# Mutating a minibinder against alpha/beta-tubulin-N-acetyltransferase 9

The target is alpha/beta-tubulin-N-acetyltransferase 9.

Target sequence: MKINENTLLEGNKVVLVPYNAEHVPRYHEWMKSPELQQLTASEPLTLEQEYDMQRSWREDDDKCTFIILDKQRWADSRVDEEQCMVGDVNIFLTDPTDPTLAELEIMIAEPGHRGKGIGKEVTRMMMSYGVAKLGVQKFEAKIGLNNKVSIAMFKKLHFQEVSVCQVFREVTLRATVDESVRATLLEDFAHVEERDYGQTRSGRRGHVSRRGAQKTSSCGAEPPSLS

Starting binder sequence: EETVSLFSEEEFQAFVEELLERVSNREKFHPGDEEKVAMYRSQKATLERFKAKGGELTEEEWKTLFFIAHWNGAGRAMLYLANLRMSQ

Structure prediction before any mutation:
């Protein structure tokens, strides 16, 4: 979406950045499915197809995508941004007759970053962004019935069950943004630091050398680099 | 080419119907964009053909379905259903 193409949102545990071409290789690794490969004897998508999809998610007016970065790793300007990636969050406008209805989709793809409150923080940040910048008045999330952690997280954010699809084994949860919820989300957004992504990225790369043979970053969802 | 069935016919039909609705809605977001309209109409035609096959798709057709699903924000739902079936 054009509105977020140069937007960086800095939270407490995360940094949200626009979905760019340099993120695609890492995103592509998350989207592989061993189950589909076993049944189809091939990879689900080509890398080129993933780049095509990234352009649609970045540029289309019905899709608003942020890549989720681990803030602690991102604070070390010598760590490539791609190595800070832990997931993504999306707002999809799903009804062309109701531009105030949005579907939220969040994935914490890195296993070591799950269960650390990242999903809750990102969801709140994205709800606040959706209200403040996109005029969203209703959020929906569609969650697999076996994903009890995600269901509980959204219910803590005052989402309520509105339907169950037994065929998909999926629940639809909804949060309606009334005047009180709107005031809370706009106040929350005022505490999120919004920055120019291109300028912030250039400043981060323009730092004086951080040479030293020392490894300053160690573990996360990364391979077992035990310092 | 051999076909495989990743879902029950009911699961497949429900998934394709949801995806058709998403594709139709996304087409309506771009009424003056001939290229995008043509692309979404092509996706719809492909999905209708796959629906008529009852989910008995070739390897290449499954890859095409996953691409369409992923393009329209349903890629993770498709992976979830495939994983659930494999674990049954």
């Amino acid at each position: 979406m054009k509105i977020n193409e140069n937007t960086l949102l800095e939270g407490n545990k995360v940094v949200l950045v626009p979905y760019n071409a340099e993120h695609v290789p890492r995103y592509h690794e998350w989207m592989k499915s061993p189950e589909l490969q076993q049944l189809t004897a091939s990879e689900p998508l080509t890398l080129e197809q993933e780049y095509d999809m990234q352009r649609s998610w970045r540029e289309d007016d019905d899709k608003c995508t942020f890549i989720i970065l681990d803030k602690q790793r991102w604070a070390d300007s010598r760590v490539d941004e791609e190595q800070c990636m832990v997931g993504d969050v999306n707002i999809f406008l799903t009804d062309p007759t109701d531009p105030t209805l949005a579907e939220l989709e969040i994935m914490i793809a890195e296993p070591g970053h799950r269960g650390k409150g990242i999903g809750k923080e990102v969801t709140r940040m994205m709800m606040s962004y959706g209200v403040a910048k996109l005029g969203v008045q209703k959020f929906e999330a569609k969650i697999g019935l076996n994903n009890k952690v995600s269901i509980a997280m959204f219910k803590k954010l005052h989402f309520q069950e509105v339907s169950v699809c037994q065929v998909f084994r999926e629940v639809t949860l909804r949060a309606t943004v009334d005047e009180s919820v709107r005031a809370t989300l706009l106040e929350d957004f005022a505490h999120v630091e919004e920055r120019d992504y291109g300028q912030t990225r250039s400043g981060r790369r323009g730092h004086v050398s951080r040479r030293g043979a020392q490894k300053t970053s160690s573990c996360g969802a990364e391979p077992p680099s035990l310092s | 080419e051999e076909t495989v069935s990743l879902f029950s016919e009911e699961e497949f039909q429900a998934f394709v119907e949801e995806l058709l609705e998403r594709v139709s809605n996304r087409e309506k977001f771009h009424p003056g964009d001939e290229e995008k309209v043509a692309m979404y109409r092509s996706q719809k035609a492909t999905l209708e053909r796959f629906k008529a096959k009852g989910g008995e798709l070739t390897e290449e057709e499954w890859k095409t379905l996953f691409f369409i699903a992923h393009w329209n924000g349903a890629g993770r739902a498709m992976l979830y259903l495939a994983n659930l079936r494999m674990s049954q």

All structures here are predicted, and every verdict on binding is computed from them rather than measured.

## Leu84 to Ile

The starting binder is the first template, the design on which a mutation is made and against which it is judged. Its Leu84, in helix 4, rests against the target's Arg169. With Ile in this position, predicted binding is about the same. Ile touches Arg169 too, so the branching of the side chain seems to matter little. The template keeps Leu84.

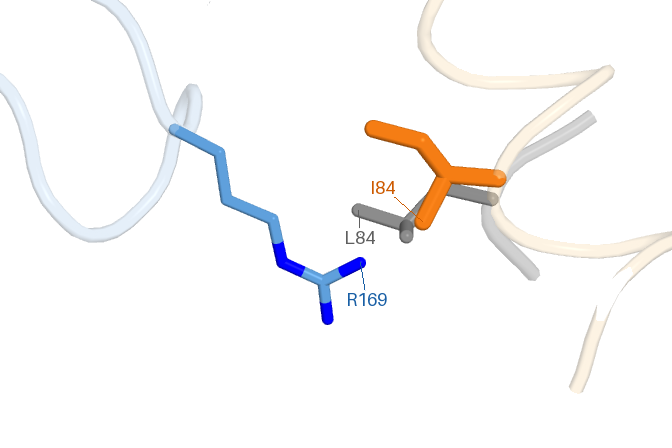
Leu84 to Ile beside target Arg169, with the old side chain in gray, the new one in orange and the target in blue. Here and below, any dashes link polar atoms that lie close in one sampled model; the text counts only contacts that most of the models share.

## Leu81 to Phe

Leu81, also in binder helix 4, lies against the target's Phe168. The Phe variant is predicted to bind worse and is set aside. The ring meets target Val167 instead, while binder Arg26 and Tyr80 lose touch with target Lys63 and Asn146, respectively. Phe may be too bulky for the space that Leu fills beside Phe168.

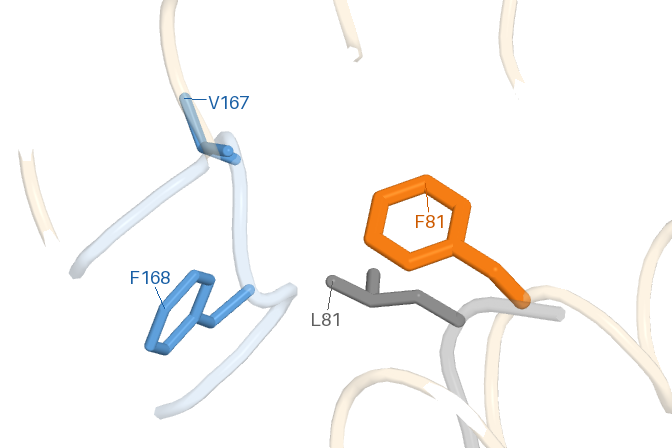
Leu81 to Phe, with target Val167 and Phe168.

## Tyr80 to Phe

The binder's Tyr80, in helix 4, touches target Gly144 and Asn146, and mutation to Phe removes its hydroxyl. The modelled interface holds steady. Phe still meets Asn146 and exchanges Gly144 for target Arg169, which suggests that the ring alone is enough in this template. Tyr80 stays.

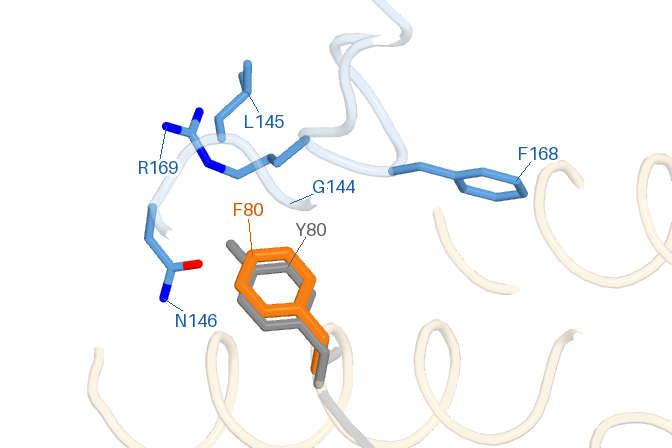
Tyr80 to Phe among target Gly144, Leu145, Asn146, Phe168 and Arg169.

## Glu59 to Ala

Glu59 in binder helix 3 leans on the target's Thr40. Trimming it to Ala makes no clear difference to predicted binding. Ala still reaches Thr40, and binder Trp62 picks up a contact with target Leu39. The carboxylate has no salt bridge to the target to lose, which may be why it is dispensable. The template is unchanged.

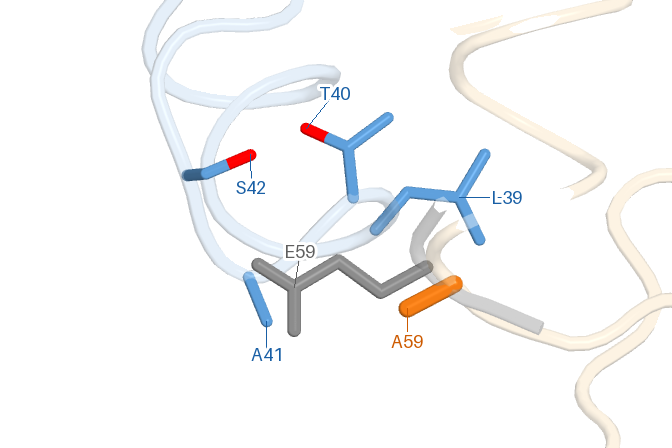
Glu59 to Ala near target Leu39, Thr40, Ala41 and Ser42.

## Phe15 to Trp

Phe15 in binder helix 1 sits against the target's Phe168. A variant with the larger Trp is expected to bind about as well. Trp keeps the same partner, and binder Tyr80 loses its contact with target Asn146. The extra ring surface apparently finds nothing more to cover, and Phe15 is retained.

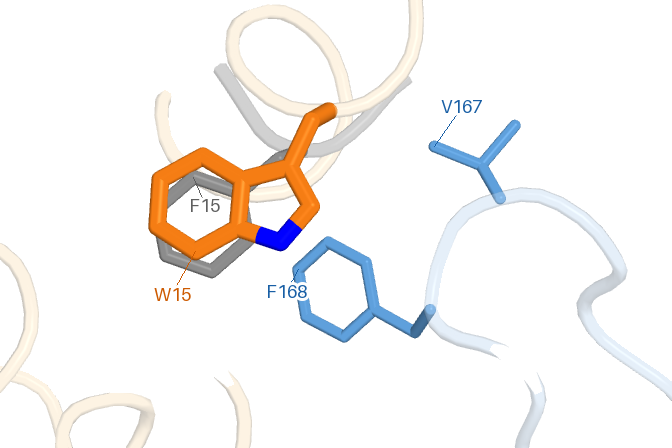
Phe15 to Trp, with target Val167 and Phe168.

## Glu18 to Leu

Glu18 in binder helix 1 forms a salt bridge with target Lys142 and also touches target Phe168. When it becomes Leu, the modelled interface improves, and this variant becomes the template.

Leu gives up the salt bridge and stays against Phe168. Further along the helix, binder Arg22 gains a contact with target Phe92 and a salt bridge to target Glu105. Binder Arg26 pairs with target Asp60 and is no longer close to the like-charged target Lys63.

A hydrocarbon side chain probably suits the aromatic neighbour better than a carboxylate, which is costly to pull away from water. The rearranged arginine contacts may contribute as well, so a salt bridge is not automatically worth preserving.

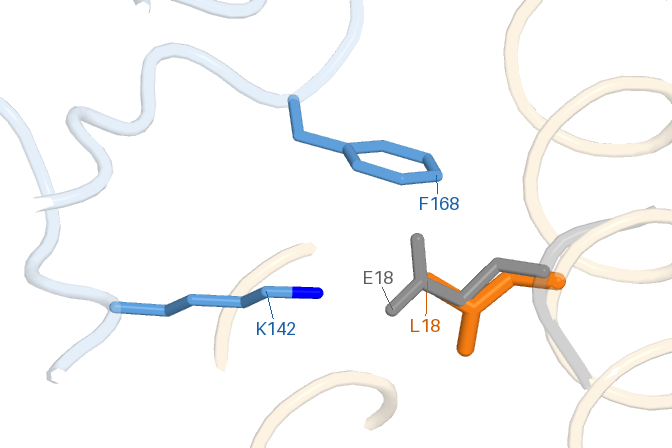
Glu18 to Leu beside target Lys142 and Phe168.

## His70 to Leu

His70 in binder helix 3 nestles among target Tyr27, Met31, Met53 and Trp57 and hydrogen-bonds to target Glu50. With Leu here, predicted binding stays level with that of the Leu18 template.

Leu turns to target Pro44 and Leu45, which binder Phe66 leaves as it picks up target Thr40. Among other changes, binder Arg76 gains a salt bridge to target Glu170, and binder Ala77 meets target Phe168. The gains and losses plausibly cancel. His70 remains.

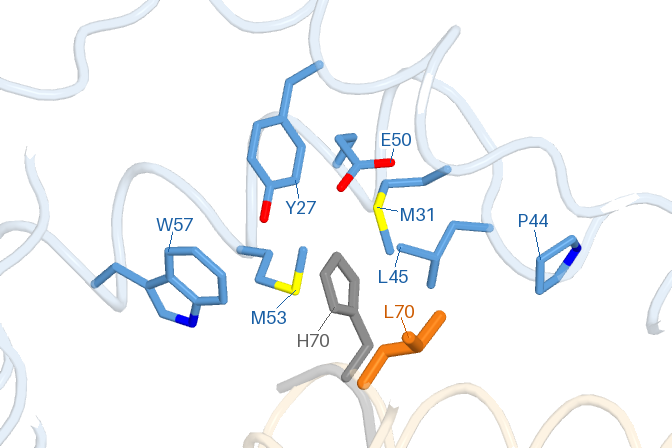
His70 to Leu, with target Tyr27, Met31, Pro44, Leu45, Glu50, Met53 and Trp57.

## Asn72 to Gly

Asn72 in binder helix 3 only grazes the target's Phe92. The Gly variant is predicted to bind far worse and is dropped.

Gly has the same marginal contact, but the binder shifts on the target. Its Arg26 loses the salt bridge to target Asp60 and again approaches target Lys63, while its Leu6 and Glu59 part from target Leu39 and Thr40. The contacts of Asn72 itself do not explain so large an effect. Glycine tends to destabilize helices, so the mutation may disturb the shape that positions other residues.

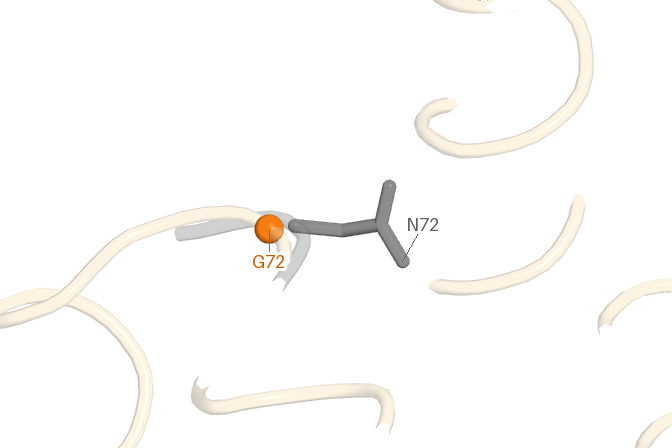
Asn72 to Gly, with no target residue near enough to be drawn.

## Tyr80 to Phe, alongside Leu18

In the current template, binder Tyr80 touches target Gly144 and Asn146 and also hydrogen-bonds to the backbone of target Arg169. On mutation to Phe, the modelled interface deteriorates, so Tyr stays.

Phe makes only glancing contact with target Phe168, and binder Lys63 loses target Pro44. One possibility is that the ring, without its hydroxyl, leaves a large nonpolar group poorly seated. The same mutation is neutral in the starting binder, which shows that an outcome can depend on the template.

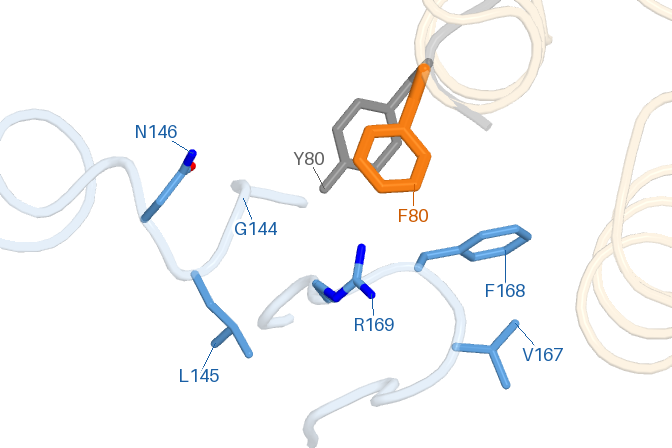
Tyr80 to Phe near target Gly144, Asn146, Phe168 and Arg169.

## Leu79 to Pro

Leu79 in binder helix 4 makes hydrophobic contact with target Met31 and Leu36. With Pro in its place, the binder is predicted to bind worse, and the mutation is discarded.

The binder settles differently, with Pro against target Gly144, and its Glu59 and Lys63 in helix 3 lose their contacts around target Thr40 and Pro44. Proline cannot donate a backbone hydrogen bond, so a distorted helix may compound the loss of the Leu contacts.

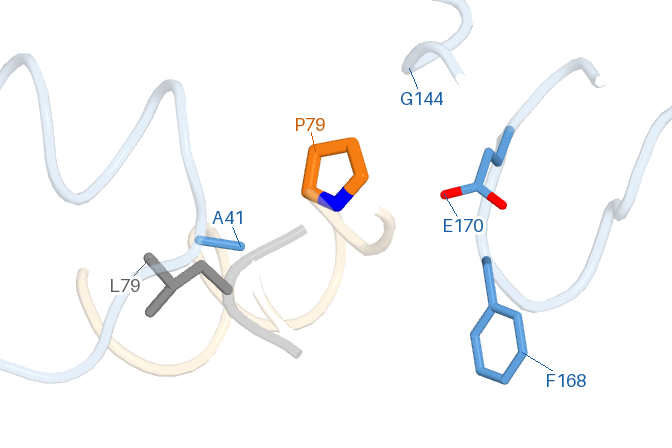
Leu79 to Pro, with the old binder laid onto the new pose, near target Ala41, Gly144, Phe168 and Glu170.

## Tyr80 to Asp

This variant puts a short, acidic Asp in place of binder Tyr80, whose target partners are Gly144, Asn146 and the Arg169 backbone. Predicted binding is essentially unchanged.

Asp has no consistent target partner. Binder Arg76 also loses target Met31 and Asp88, and binder Leu84 loses Arg169, while binder His70 gains packing against target Glu50. These contacts do not explain why Asp fares better than Phe, though a polar group may tolerate facing water more easily. The Tyr hydrogen bond is evidently not essential in the model. The template keeps Tyr80.

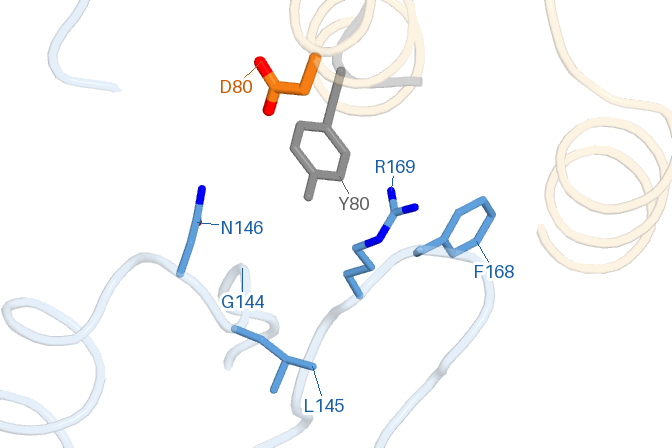
Tyr80 to Asp among target Gly144, Leu145, Asn146, Phe168 and Arg169.

## Glu11 to Ile

Glu11 in binder helix 1 lies against the target's Val167. The Ile variant is predicted to bind better and becomes the template, which now carries both Ile11 and Leu18.

Ile keeps the Val167 contact, and binder Tyr80 gains a hydrogen bond to the backbone of target Phe168. Valine offers a carboxylate no polar partner, so a branched hydrocarbon is probably the better match. As at binder position 18, an acid facing this nonpolar target loop gives way to an aliphatic residue.

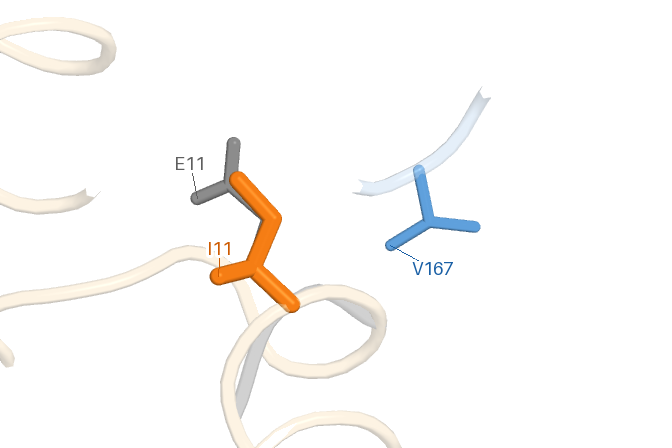
Glu11 to Ile beside target Val167.

## Arg76 to Leu

Arg76 in binder helix 4 forms a salt bridge with target Asp88, hydrogen-bonds to target Tyr27 and runs alongside target Met31 and Met107. Replacing it with Leu makes the modelled interface deteriorate.

Leu merely brushes target Ile106. It seems too short to reach the partners of Arg, and it has no polar tip for this partly charged site. Arg76 is kept.

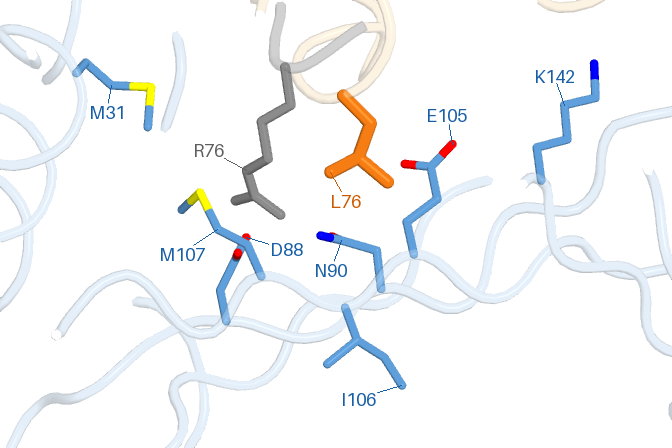
Arg76 to Leu near target Met31, Asp88, Glu105, Ile106 and Met107.

## Phe67 to Tyr

Phe67 in binder helix 3 covers target Leu45, Gln49 and Met53. Mutation to Tyr leaves predicted binding much as it is. The ring keeps the same neighbours, and the added hydroxyl makes no hydrogen bond to the target, so it appears to be accommodated without adding anything. The template retains Phe67.

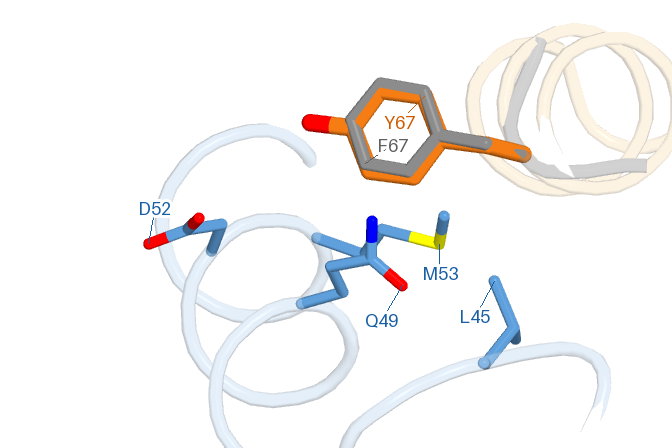
Phe67 to Tyr, with target Leu45, Gln49, Asp52 and Met53.

## Ala14 to Met

Ala14 in binder helix 1 touches the target's Phe168. With the longer Met, the modelled interface is neither clearly better nor worse. Met spans target Val167 and Phe168, and binder Leu84 now reaches Phe168 too. The cost of ordering a flexible side chain may offset the added contact. Ala14 stays.

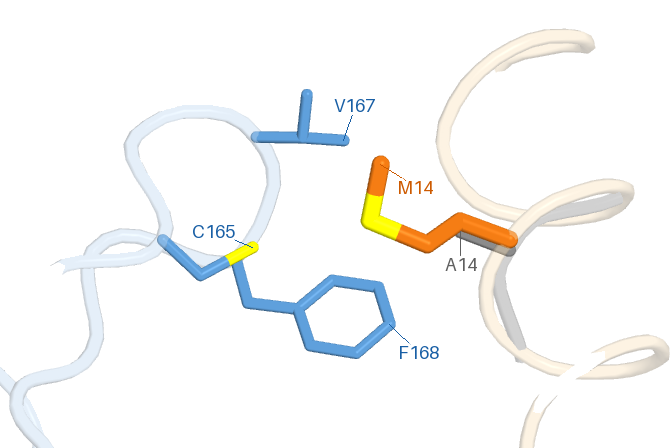
Ala14 to Met beside target Cys165, Val167 and Phe168.

## Leu6 to Val

Leu6, in the loop before binder helix 1, contacts target Leu36 and Leu39. The smaller Val is expected to bind about equally well. It reaches only Leu39, and binder His70 loses target Leu45, which suggests that these particular contacts contribute little. The mutation is not carried forward.

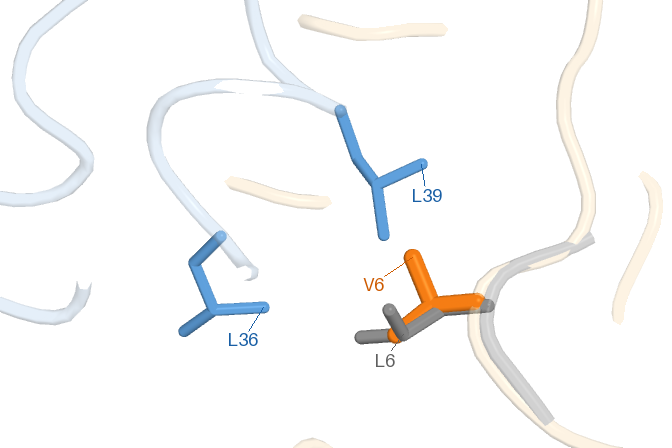
Leu6 to Val, with target Leu36 and Leu39.

## Arg76 to Ala

Ala removes most of binder Arg76, the side chain that engages target Tyr27, Met31, Asp88 and Met107. This variant is predicted to bind worse, and the template stands.

Ala makes no lasting contact with the target. Binder Tyr80 also loses target Gly144 and its hydrogen bonds to the backbone of target Phe168 and Arg169, although binder Ala14 gains target Val167. A long side chain at position 76 may help seat this part of helix 4.

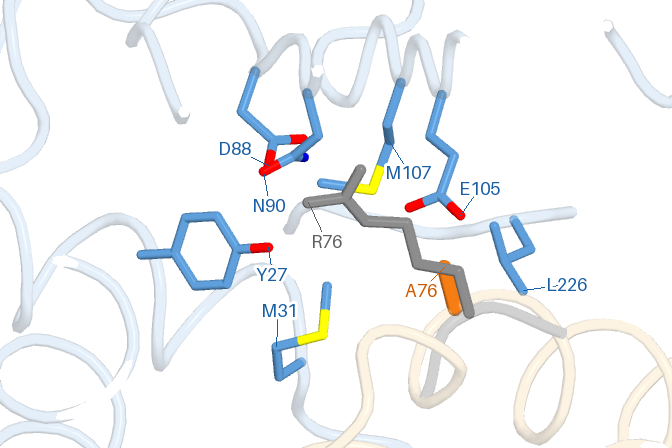
Arg76 to Ala near target Tyr27, Met31, Asp88, Glu105 and Met107.

## Arg76 to Glu

Glu reverses the charge of binder Arg76, which pairs with target Asp88 and also contacts target Tyr27, Met31 and Met107. Predicted binding comes out about the same, and Arg76 remains.

Glu sits near the like-charged Asp88 but keeps the Met107 contact, while binder Leu6 loses target Leu36. The missing salt bridge therefore cannot by itself account for the Leu and Ala results. A polar side chain that reaches Met107 may be what counts, though the contacts do not explain why the repulsion is tolerated.

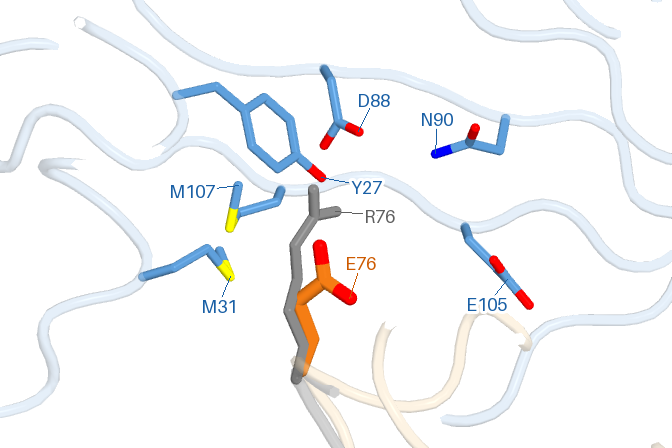
Arg76 to Glu among target Tyr27, Met31, Asp88, Asn90, Glu105 and Met107.

## The resulting design

The best design carries Glu11 to Ile and Glu18 to Leu. It is predicted to bind far better than the starting binder, and its interface is modelled with confidence.

Final binder sequence: EETVSLFSEEIFQAFVELLLERVSNREKFHPGDEEKVAMYRSQKATLERFKAKGGELTEEEWKTLFFIAHWNGAGRAMLYLANLRMSQ

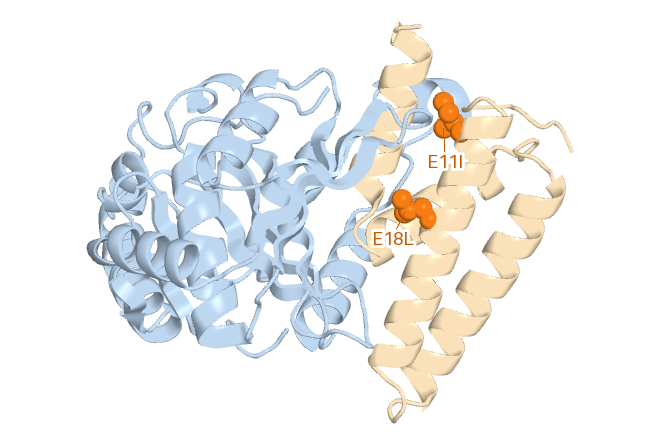
The whole final complex, with the target in pale blue, the binder in pale orange and the Ile11 and Leu18 side chains as orange spheres.

## What this target wants from a binder

The predictions favor nonpolar side chains against the target's Val167 and Phe168. Binder Ile11 and Leu18 each bring a gain there, joining Ala14, Phe15 and Leu81. More bulk does not help: Met14 and Trp15 are neutral, and Phe81 is predicted to bind worse.

The target's acidic residues meet basic ones in the final model, with binder Arg22 at target Glu103, binder Arg26 at target Asp60 and Asp62, and binder Lys36 also at Asp60. Binder Phe66, Phe67, His70 and Trp71 cover the target surface around Leu45 and Met53. Of these positions, only 67 and 70 are varied, and they tolerate Tyr and Leu, respectively.

In binder helix 4, the predictions favor a long, charged residue at 76, either Arg or Glu, over Leu or Ala. They favor Leu over Pro at 79, facing target Met31 and Leu36. At 80, Tyr bonds to the target backbone and Asp is tolerated, but Phe is disfavored once Leu18 is present.

They also argue against Gly at 72 and Pro at 79. Both are poor helix formers and both shift the modelled binder, and the largest predicted loss comes at Asn72, a residue that hardly meets the target at all.